# Substitutions in a minibinder against a Roseobacteraceae histidine kinase

The surface this binder covers is built from helices, with hydrophobic side chains lying among polar and acidic ones. It belongs to a histidine kinase from Roseobacteraceae, and the target sequence may represent just one domain of that protein. Nothing here comes from a binding measurement: every structure and outcome is a prediction.

Target sequence: MTISESPSSVGSKMIDWAYVNGLRAGIGQDSFNEIVQVFFDETEDTLKRLEDAHRPIDITEELHFLQGSALNMGFVGFSAECRKSHDMSTDNADDMRHTAGLLATYAKSKTLFLSALSETGLR

Starting binder, 63 residues: QRISKMKILFLKKAIMFEAGLNEKEIEELWKEYEKTFEEFLKENFETIMKLAEEFVKEWLKQQ

This is the structural model for those sequences.
């Protein structure tokens, strides 16, 4: 199945499945699984740091990091949220309230991602 | 500047695929050129994304 230009991708899709499926096919299932696990670990660690307002962190750099990692994994909805938060990070007061939205978007994206992968690998 | 472990693994897997290297060979290559690869990743993020996109495009042509 090839859907190269489908308008069904209007709006912020959570996962770019054409990209993800191509990546998995290109590098193999085992390598893909390794990359996915590392992505989850790094992303969740970064989100934890953003949630911890006590720590002196560069919020702008952390959001930029998340944006790039998410895009590389096809998490396009989460990446777009990170980009919006990054662009607004110059307005200090409002950035802290966007962390909950980032966490929620990530959680939805991960759930959709894992559900779809489980179905693809089912017998 | 933090270098993503995911980007490192991504590049290793891409090199293994393109050069036909096994896991031992990529780890030896990486160890020998570690600074060079890390500098490459910091300065060539767009290139890493382009490599991933090229893998996808090539795979789609084969389907």
């Amino acid at each position: 199945m090839t859907i190269s230009e489908s308008p069904s991708s209007v709006g912020s899709k959570m996962i770019d499945w054409a990209y993800v499926n191509g990546l998995r096919a290109g590098i193999g299932q085992d390598s893909f699984n390794e990359i996915v696990q590392v992505f989850f670990d790094e992303t969740e660690d970064t989100l934890k740091r953003l949630e911890d307002a006590h720590r002196p962190i560069d919020i702008t750099e952390e959001l930029h990091f998340l944006q790039g990692s998410a895009l590389n994994m096809g998490f396009v909805g989460f990446s777009a949220e990170c980009r919006k938060s990054h662009d607004m990070s110059t307005d200090n007061a409002d950035d802290m309230r966007h962390t909950a939205g980032l966490l929620a978007t990530y959680a939805k994206s991960k759930t959709l991602f894992l559900s779809a992968l489980s179905e693809t690998g089912l017998r | 500047q933090r270098i993503s472990k995911m980007k490192i693994l991504f590049l290793k897997k891409a090199i293994m695929f393109e050069a036909g290297l096994n896991e031992k060979e990529i780890e030896e290559l990486w160890k020998e050129y570690e600074k060079t690869f890390e500098e490459f990743l910091k300065e060539n993020f767009e290139t890493i994304m382009k490599l991933a996109e090229e893998f996808v495009k090539e795979w789609l042509k084969q389907q």

Each mutant is made from the best design so far, called the template, and is compared with it.

## M6→I and A52→T

In the binder's first helix, M6 lies against target I35, F39, S69 and N72, and its backbone hydrogen-bonds to target E42. A52, in the third helix, has no lasting contact with the target. What happens when isoleucine and threonine take their places?

The mutant is predicted to bind more weakly, and it cannot be placed on the target with confidence. Isoleucine branches near the backbone and may not reach as far as methionine, but either substitution could be responsible.

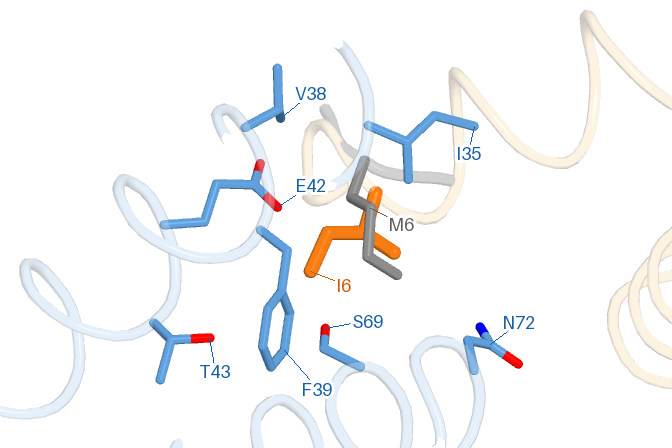
M6→I is laid onto the template's pose near target I35, F39, S69 and N72, with the old side chain gray, the new one orange and the target's residues blue. Throughout, dashed lines are the polar contacts of just the one model drawn; some don't hold up in repeat predictions, and the text doesn't count them.

## Q1→R

The binder's first residue, Q1, only grazes target E61. How does an arginine fare beside that acid?

It scores below the template and leaves the binding pose uncertain. Opposite charges might be expected to attract, and the original slight contact does not explain the result.

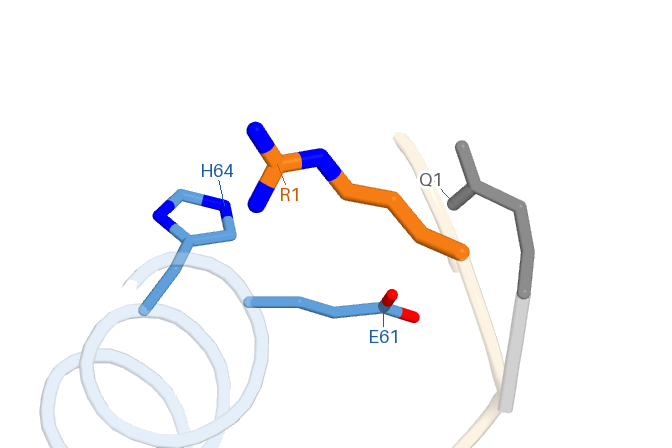
Q1→R is shown with target E61 and H64.

## K13→D

Binder K13, in the first helix, forms a salt bridge with target E34, hydrogen-bonds to S31 and rests against S31 and I35. What does reversing its charge do?

The substitution is predicted to diminish binding, and no reliable pose emerges. Aspartate probably repels E34 and is too short to replace lysine's packing.

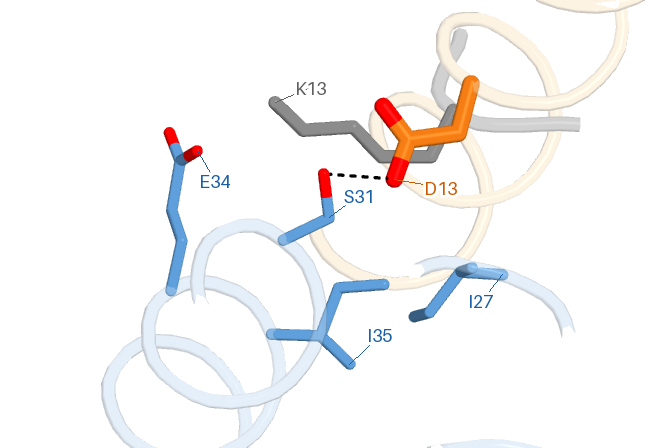
K13→D is shown with target I27, S31, E34 and I35.

## K7→L

Also in the first helix, binder K7 just brushes target N72. How does leucine compare?

This mutant is inferior by the score, with no well-defined placement on the target. So light a contact offers little explanation for the loss.

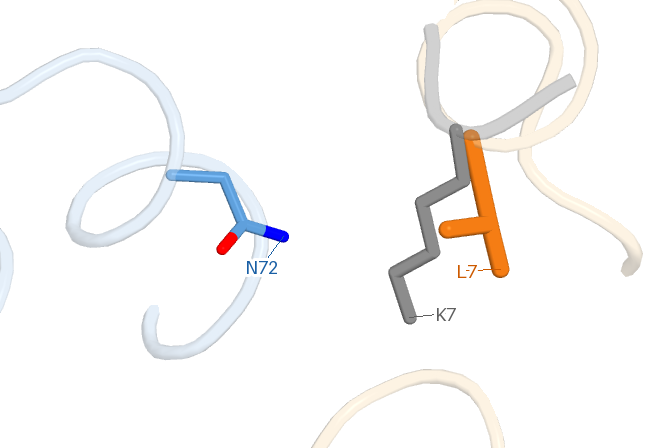
K7→L is shown beside target N72.

## S4→Y and F17→Q

Binder S4, in the loop before the first helix, hydrogen-bonds to target E42 and sits against F65. F17, along that helix, skims target G26. What comes of tyrosine at the first site and glutamine at the second?

Together they are predicted to diminish binding, and the pose is left in doubt. Tyrosine may be too bulky for serine's place, though its effect cannot be separated from that of F17→Q.

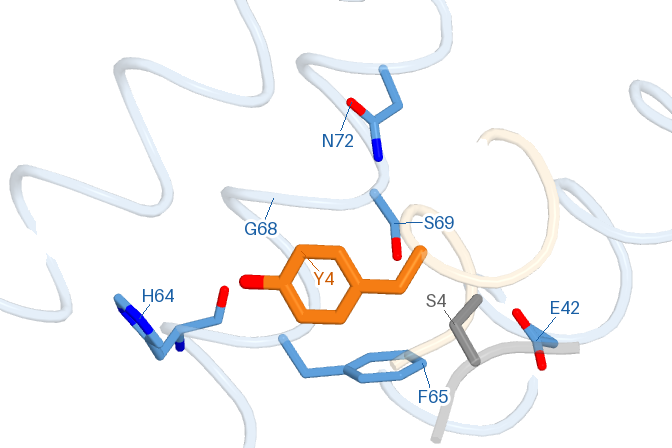
S4→Y is laid onto the template's pose among target E42, H64, F65 and S69.

## S4→R

What if binder S4 alone changes, to arginine, next to its target partners E42 and F65?

The mutant is predicted to bind worse and has no dependable pose. Although its charge complements E42, arginine is probably too long to reproduce serine's close hydrogen bond.

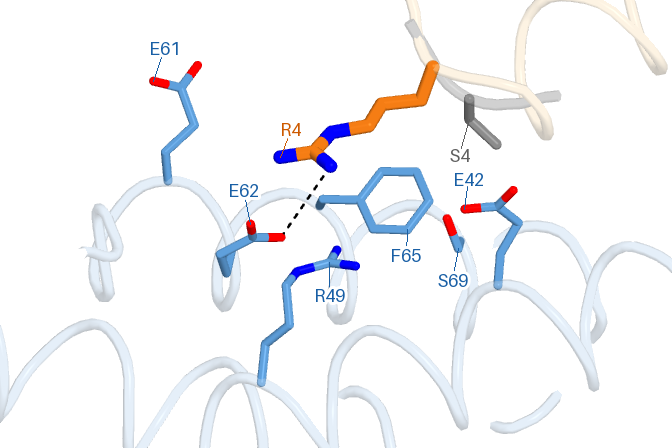
S4→R is shown with target E42, R49, E62 and F65.

## R2→I

From the same loop, binder R2 makes a salt bridge with target E62, hydrogen-bonds to T46 and lies on F65. It also comes close to the like charge of target R49. What follows from exchanging it for isoleucine?

The design scores below the template, and where it sits becomes unclear. Losing the salt bridge and hydrogen bond likely outweighs any relief from repulsion by R49.

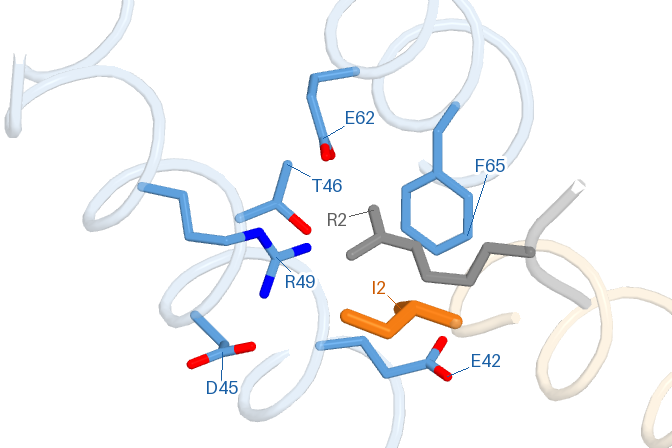
R2→I is laid onto the template's pose near target T46, R49, E62 and F65.

## L9→E

Binder L9, in the first helix, nestles against target E34, I35 and V38. How does glutamate do there?

It is predicted to bind more weakly, without a convincing pose. The likely cost is a polar group against hydrophobic I35 and V38, compounded by a negative charge near E34.

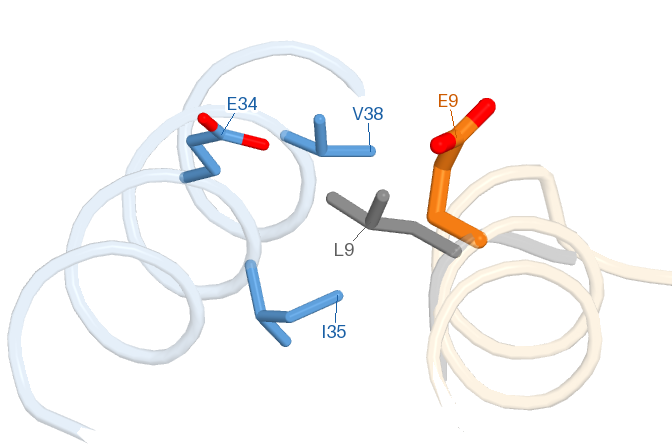
L9→E is shown with target E34, I35 and V38.

## K5→F

At the start of the first helix, binder K5 leans on target E42 and hydrogen-bonds to it through the backbone. What is the effect of phenylalanine?

The mutant is inferior by the score, and its position on the target is unresolved. The backbone could still form that bond in principle, so the loss may reflect removing a positive charge beside an acid.

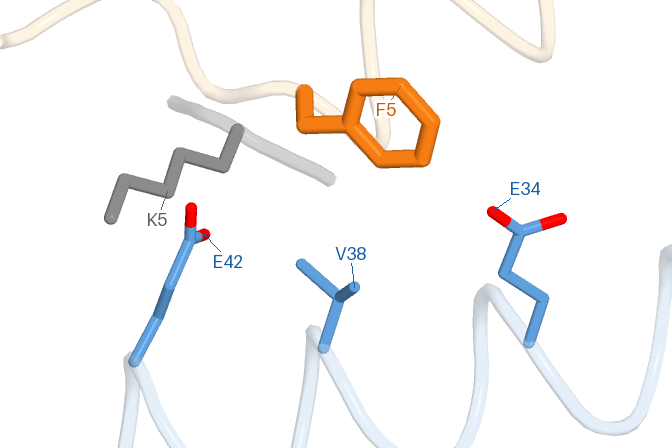
K5→F is shown with target E34, V38 and E42.

## S4→L

How does leucine compare with binder S4, which bonds to target E42 and touches F65?

This substitution is predicted to diminish binding and yields no trustworthy pose. Leucine cannot hydrogen-bond through its side chain. Like tyrosine and arginine, it is also larger than serine, which suggests that the site favors a small polar residue.

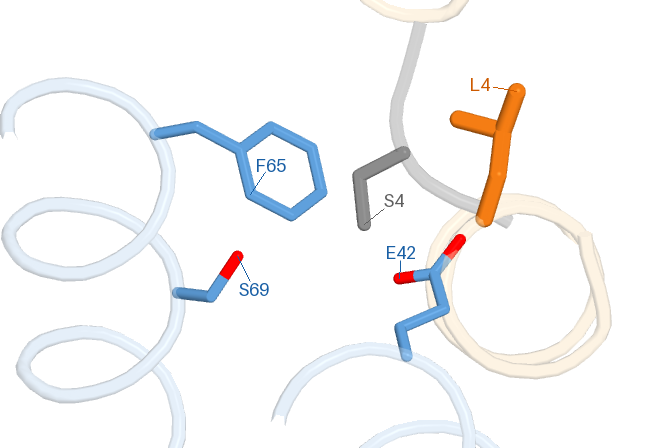
S4→L is laid onto the template's pose beside target E42, F65 and S69.

## M6→F

Binder M6 contacts target I35, F39, S69 and N72, with a backbone hydrogen bond to E42. What does an aromatic ring do in its place?

The mutant is predicted to bind more tightly and becomes the template. F6 keeps methionine's packing partners and also reaches target M73, although its backbone bond to E42 is lost, as is binder K5's packing on that residue. The broad, rigid ring probably fills this largely hydrophobic hollow more completely.

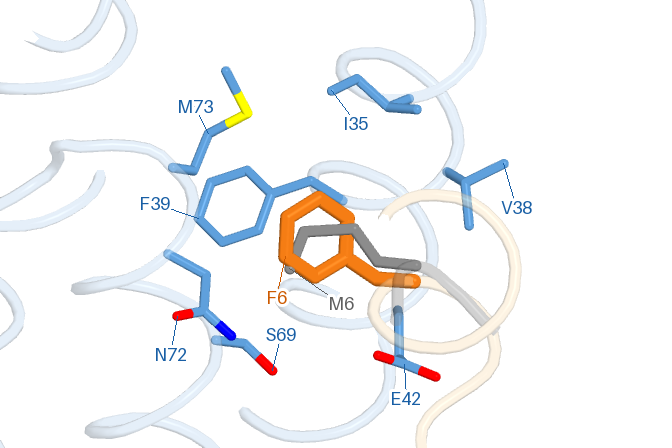
M6→F is shown among target I35, F39, S69, N72 and M73.

## K7→Q

With F6 in place, binder K7 still makes only glancing contact with target N72. What happens with glutamine?

The design scores below the template. Q7 has no persistent target contact, binder F45 shifts from target N72 to H64, and binder E46 packs against H64 and hydrogen-bonds to it. Lysine's charge may matter, but these contacts do not settle the reason.

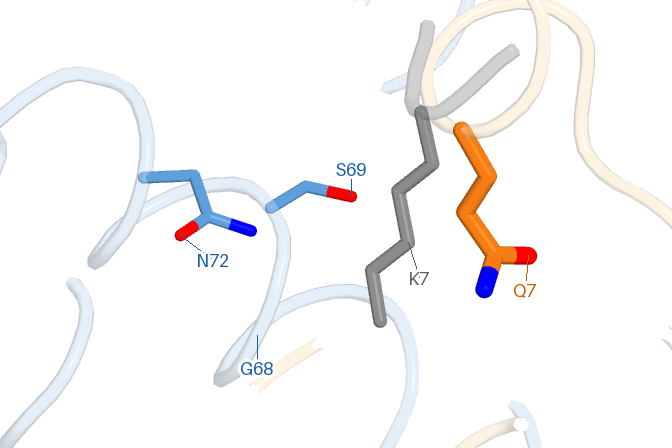
K7→Q is shown with target G68, S69 and N72.

## F45→N

Binder F45, in the loop before the third helix, rests on target N72. What does a small polar asparagine do here?

The substitution is predicted to boost binding greatly, and this mutant is the new template. N45 itself holds no steady contact with the target. Elsewhere, binder F6 gains target V38, binder K7 settles against target G68, and binder N44 hydrogen-bonds to the backbone of target H64. Removing the ring may let the loop and the first helix seat more closely.

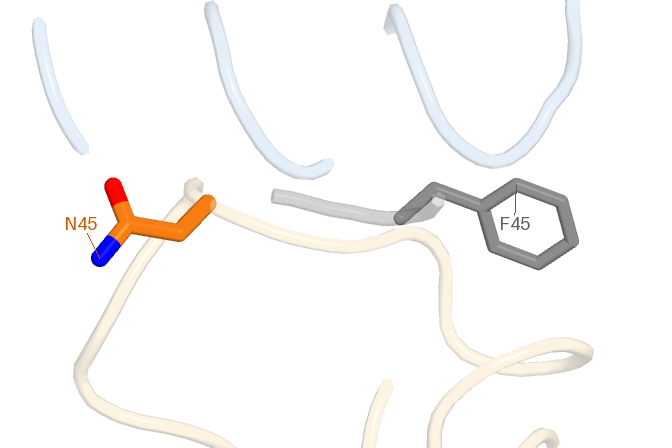
F45→N is shown with the old binder laid onto the new pose, and no target residue is near enough to be drawn.

## K7→P and F10→Y

Binder K7 now lies against target G68, while binder F10, a helical turn along, touches target L23, I35 and N72. How do proline and tyrosine fare together?

The mutant is predicted to bind far worse, and no credible pose is found. Proline may distort the helix, and tyrosine may push a hydroxyl into hydrophobic surroundings. Either or both could be at fault.

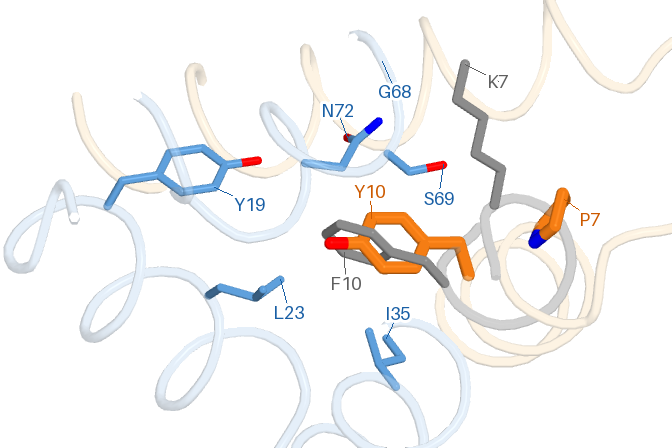
K7→P and F10→Y are shown with target L23, I35, G68 and N72.

## K7→S and L9→Q

Binder K7 touches target G68, and binder L9 covers target E34, I35 and V38. What results from serine and glutamine at these positions?

The pair scores far below the template. S7 makes no lasting contact, and Q9 only grazes I35 and V38. Binder F6 also loses target V38, and binder N44 lets go of target H64. Poorer hydrophobic packing at position 9 would fit the earlier L9→E result, but K7→S may share the blame.

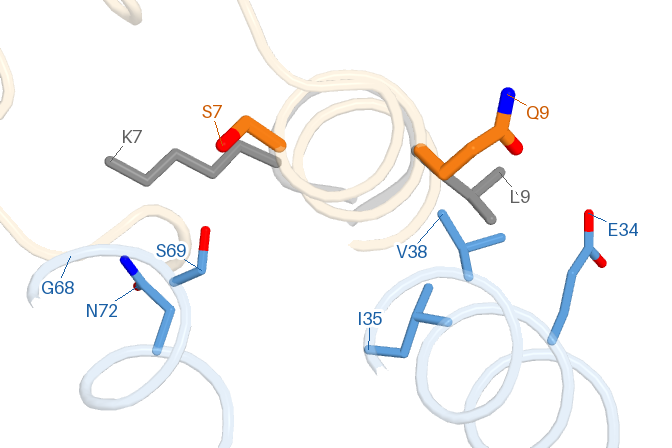
K7→S and L9→Q are shown with target E34, I35, V38 and G68.

## F10→M and F17→A

In the template's first helix, F10 lies against target L23, I35 and N72, and F17 now against target G26 and I27. What happens when methionine and alanine replace these rings?

The mutant is predicted to bind better, so both substitutions are carried forward. M10 retains the same partners, A17 only skims G26 and I27, and binder M49 in the third helix gains contact with I27. Less bulk may let that helix approach the target, though neither substitution can be credited alone.

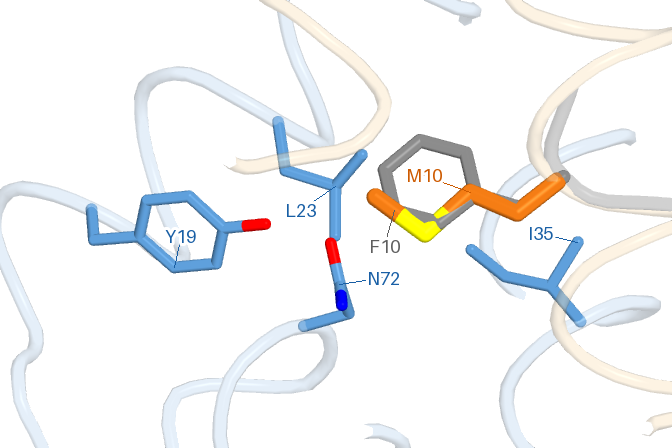
F10→M is shown with target Y19, L23, I35 and N72.

## N44→D

Binder N44, in the loop before the third helix, rests on target H64 and hydrogen-bonds to both its backbone and its side chain. How does the similarly shaped aspartate compare?

It is far inferior by the score. D44 has no stable target contact, binder F6 loses target V38, and binder I48 loses its packing and backbone hydrogen bond with target N72. Binder N45 now touches N72, and binder E23 nears the like charge of target E34. The added negative charge may displace the loop and disturb the wider interface.

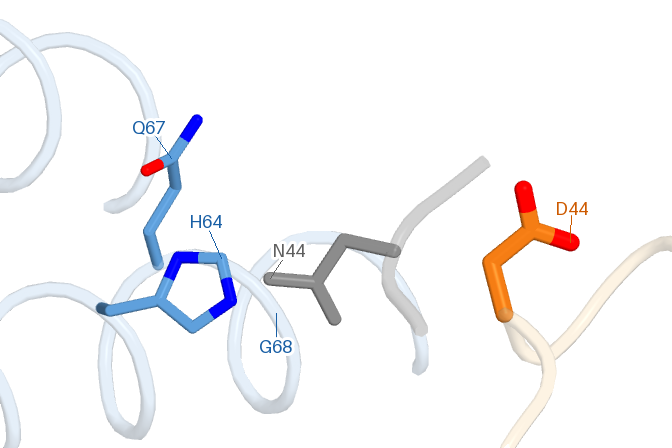
N44→D is shown with target H64, Q67 and G68.

## K7→Y

Binder K7 sits against target G68. What does tyrosine do at this spot?

The mutant is predicted to bind more weakly. Y7 packs against target G68, S69 and N72 and hydrogen-bonds to the backbone of G68 and S69. However, binder F6 loses target V38, binder K13 loses target I27, and binder N44 loses its bond to the backbone of target H64. The ring's local gains seem to come at the expense of the overall fit. Every replacement tried here also removes a positive charge, which may be a shared cost.

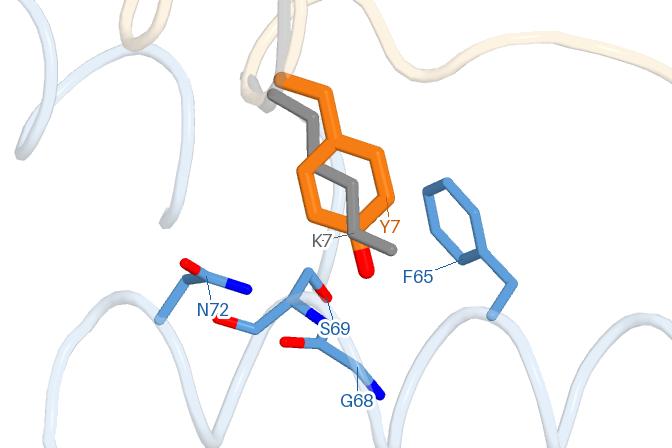
K7→Y is shown with target F65, G68, S69 and N72.

## N44→W

What if tryptophan replaces binder N44, which packs against target H64 and hydrogen-bonds to it?

Predicted binding is about the same, and the template stays. W44 makes no consistent contact with the target, so the bonds to H64 appear dispensable. This suggests that aspartate's penalty comes from its charge or its effect on the loop, more than from losing those bonds.

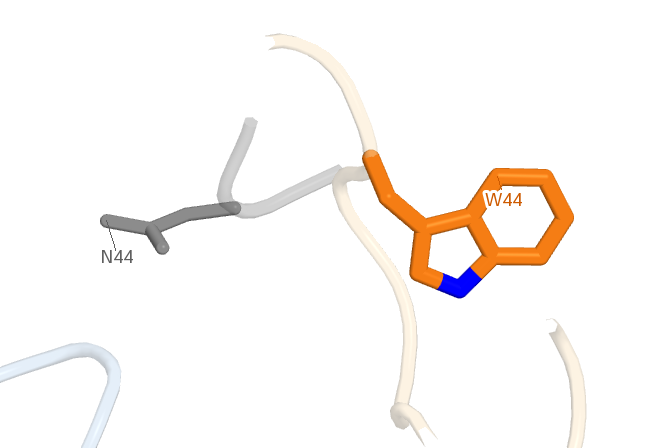
N44→W is shown with the old binder laid onto the new pose, with no target residue close enough to draw.

## The resulting design

The best design overall carries M6→F, F10→M, F17→A and F45→N. It scores far above the starting binder, and its interface is modelled with confidence.

Final binder sequence: QRISKFKILMLKKAIMAEAGLNEKEIEELWKEYEKTFEEFLKENNETIMKLAEEFVKEWLKQQ

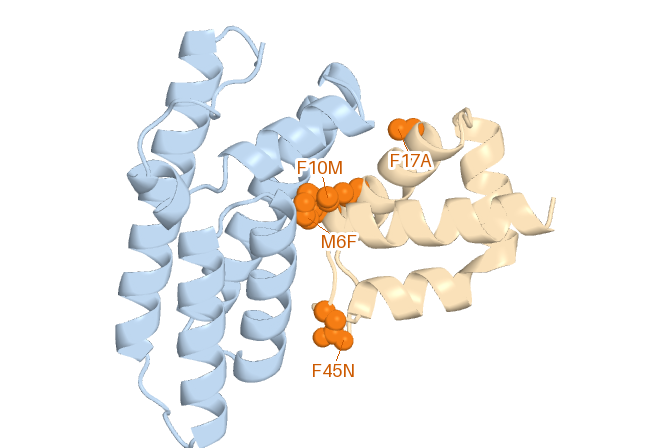
The whole final complex is shown with the target pale blue, the binder pale orange and the side chains that differ from the start as orange spheres.

## What this target wants from a binder

The predictions favor a hydrophobic face on the binder's first helix. Phenylalanine at position 6 fits among target I35, V38, F39, S69, N72 and M73, with leucine at 9 against I35 and V38 and methionine at 10 against L23, I35 and N72. Methionine at 10 is favored together with alanine at 17. From the third helix, binder I48 meets target N72, and binder M49 covers target L23 and I27.

Around this core, the predictions favor partners for the target's acids: arginine at binder position 2 for E62, a small serine at 4 and lysine at 5 for E42, and lysine at 13 for E34. Lysine is also preferred at 7, despite its modest contact. At 45, asparagine is strongly preferred to phenylalanine, while 44 accepts asparagine or tryptophan.

The predictions argue against acidic residues at binder positions 9, 13 and 44, larger side chains at 4, and arginine at 1. They also caution against judging a side chain by its own contacts, since what matters is how the whole binder sits.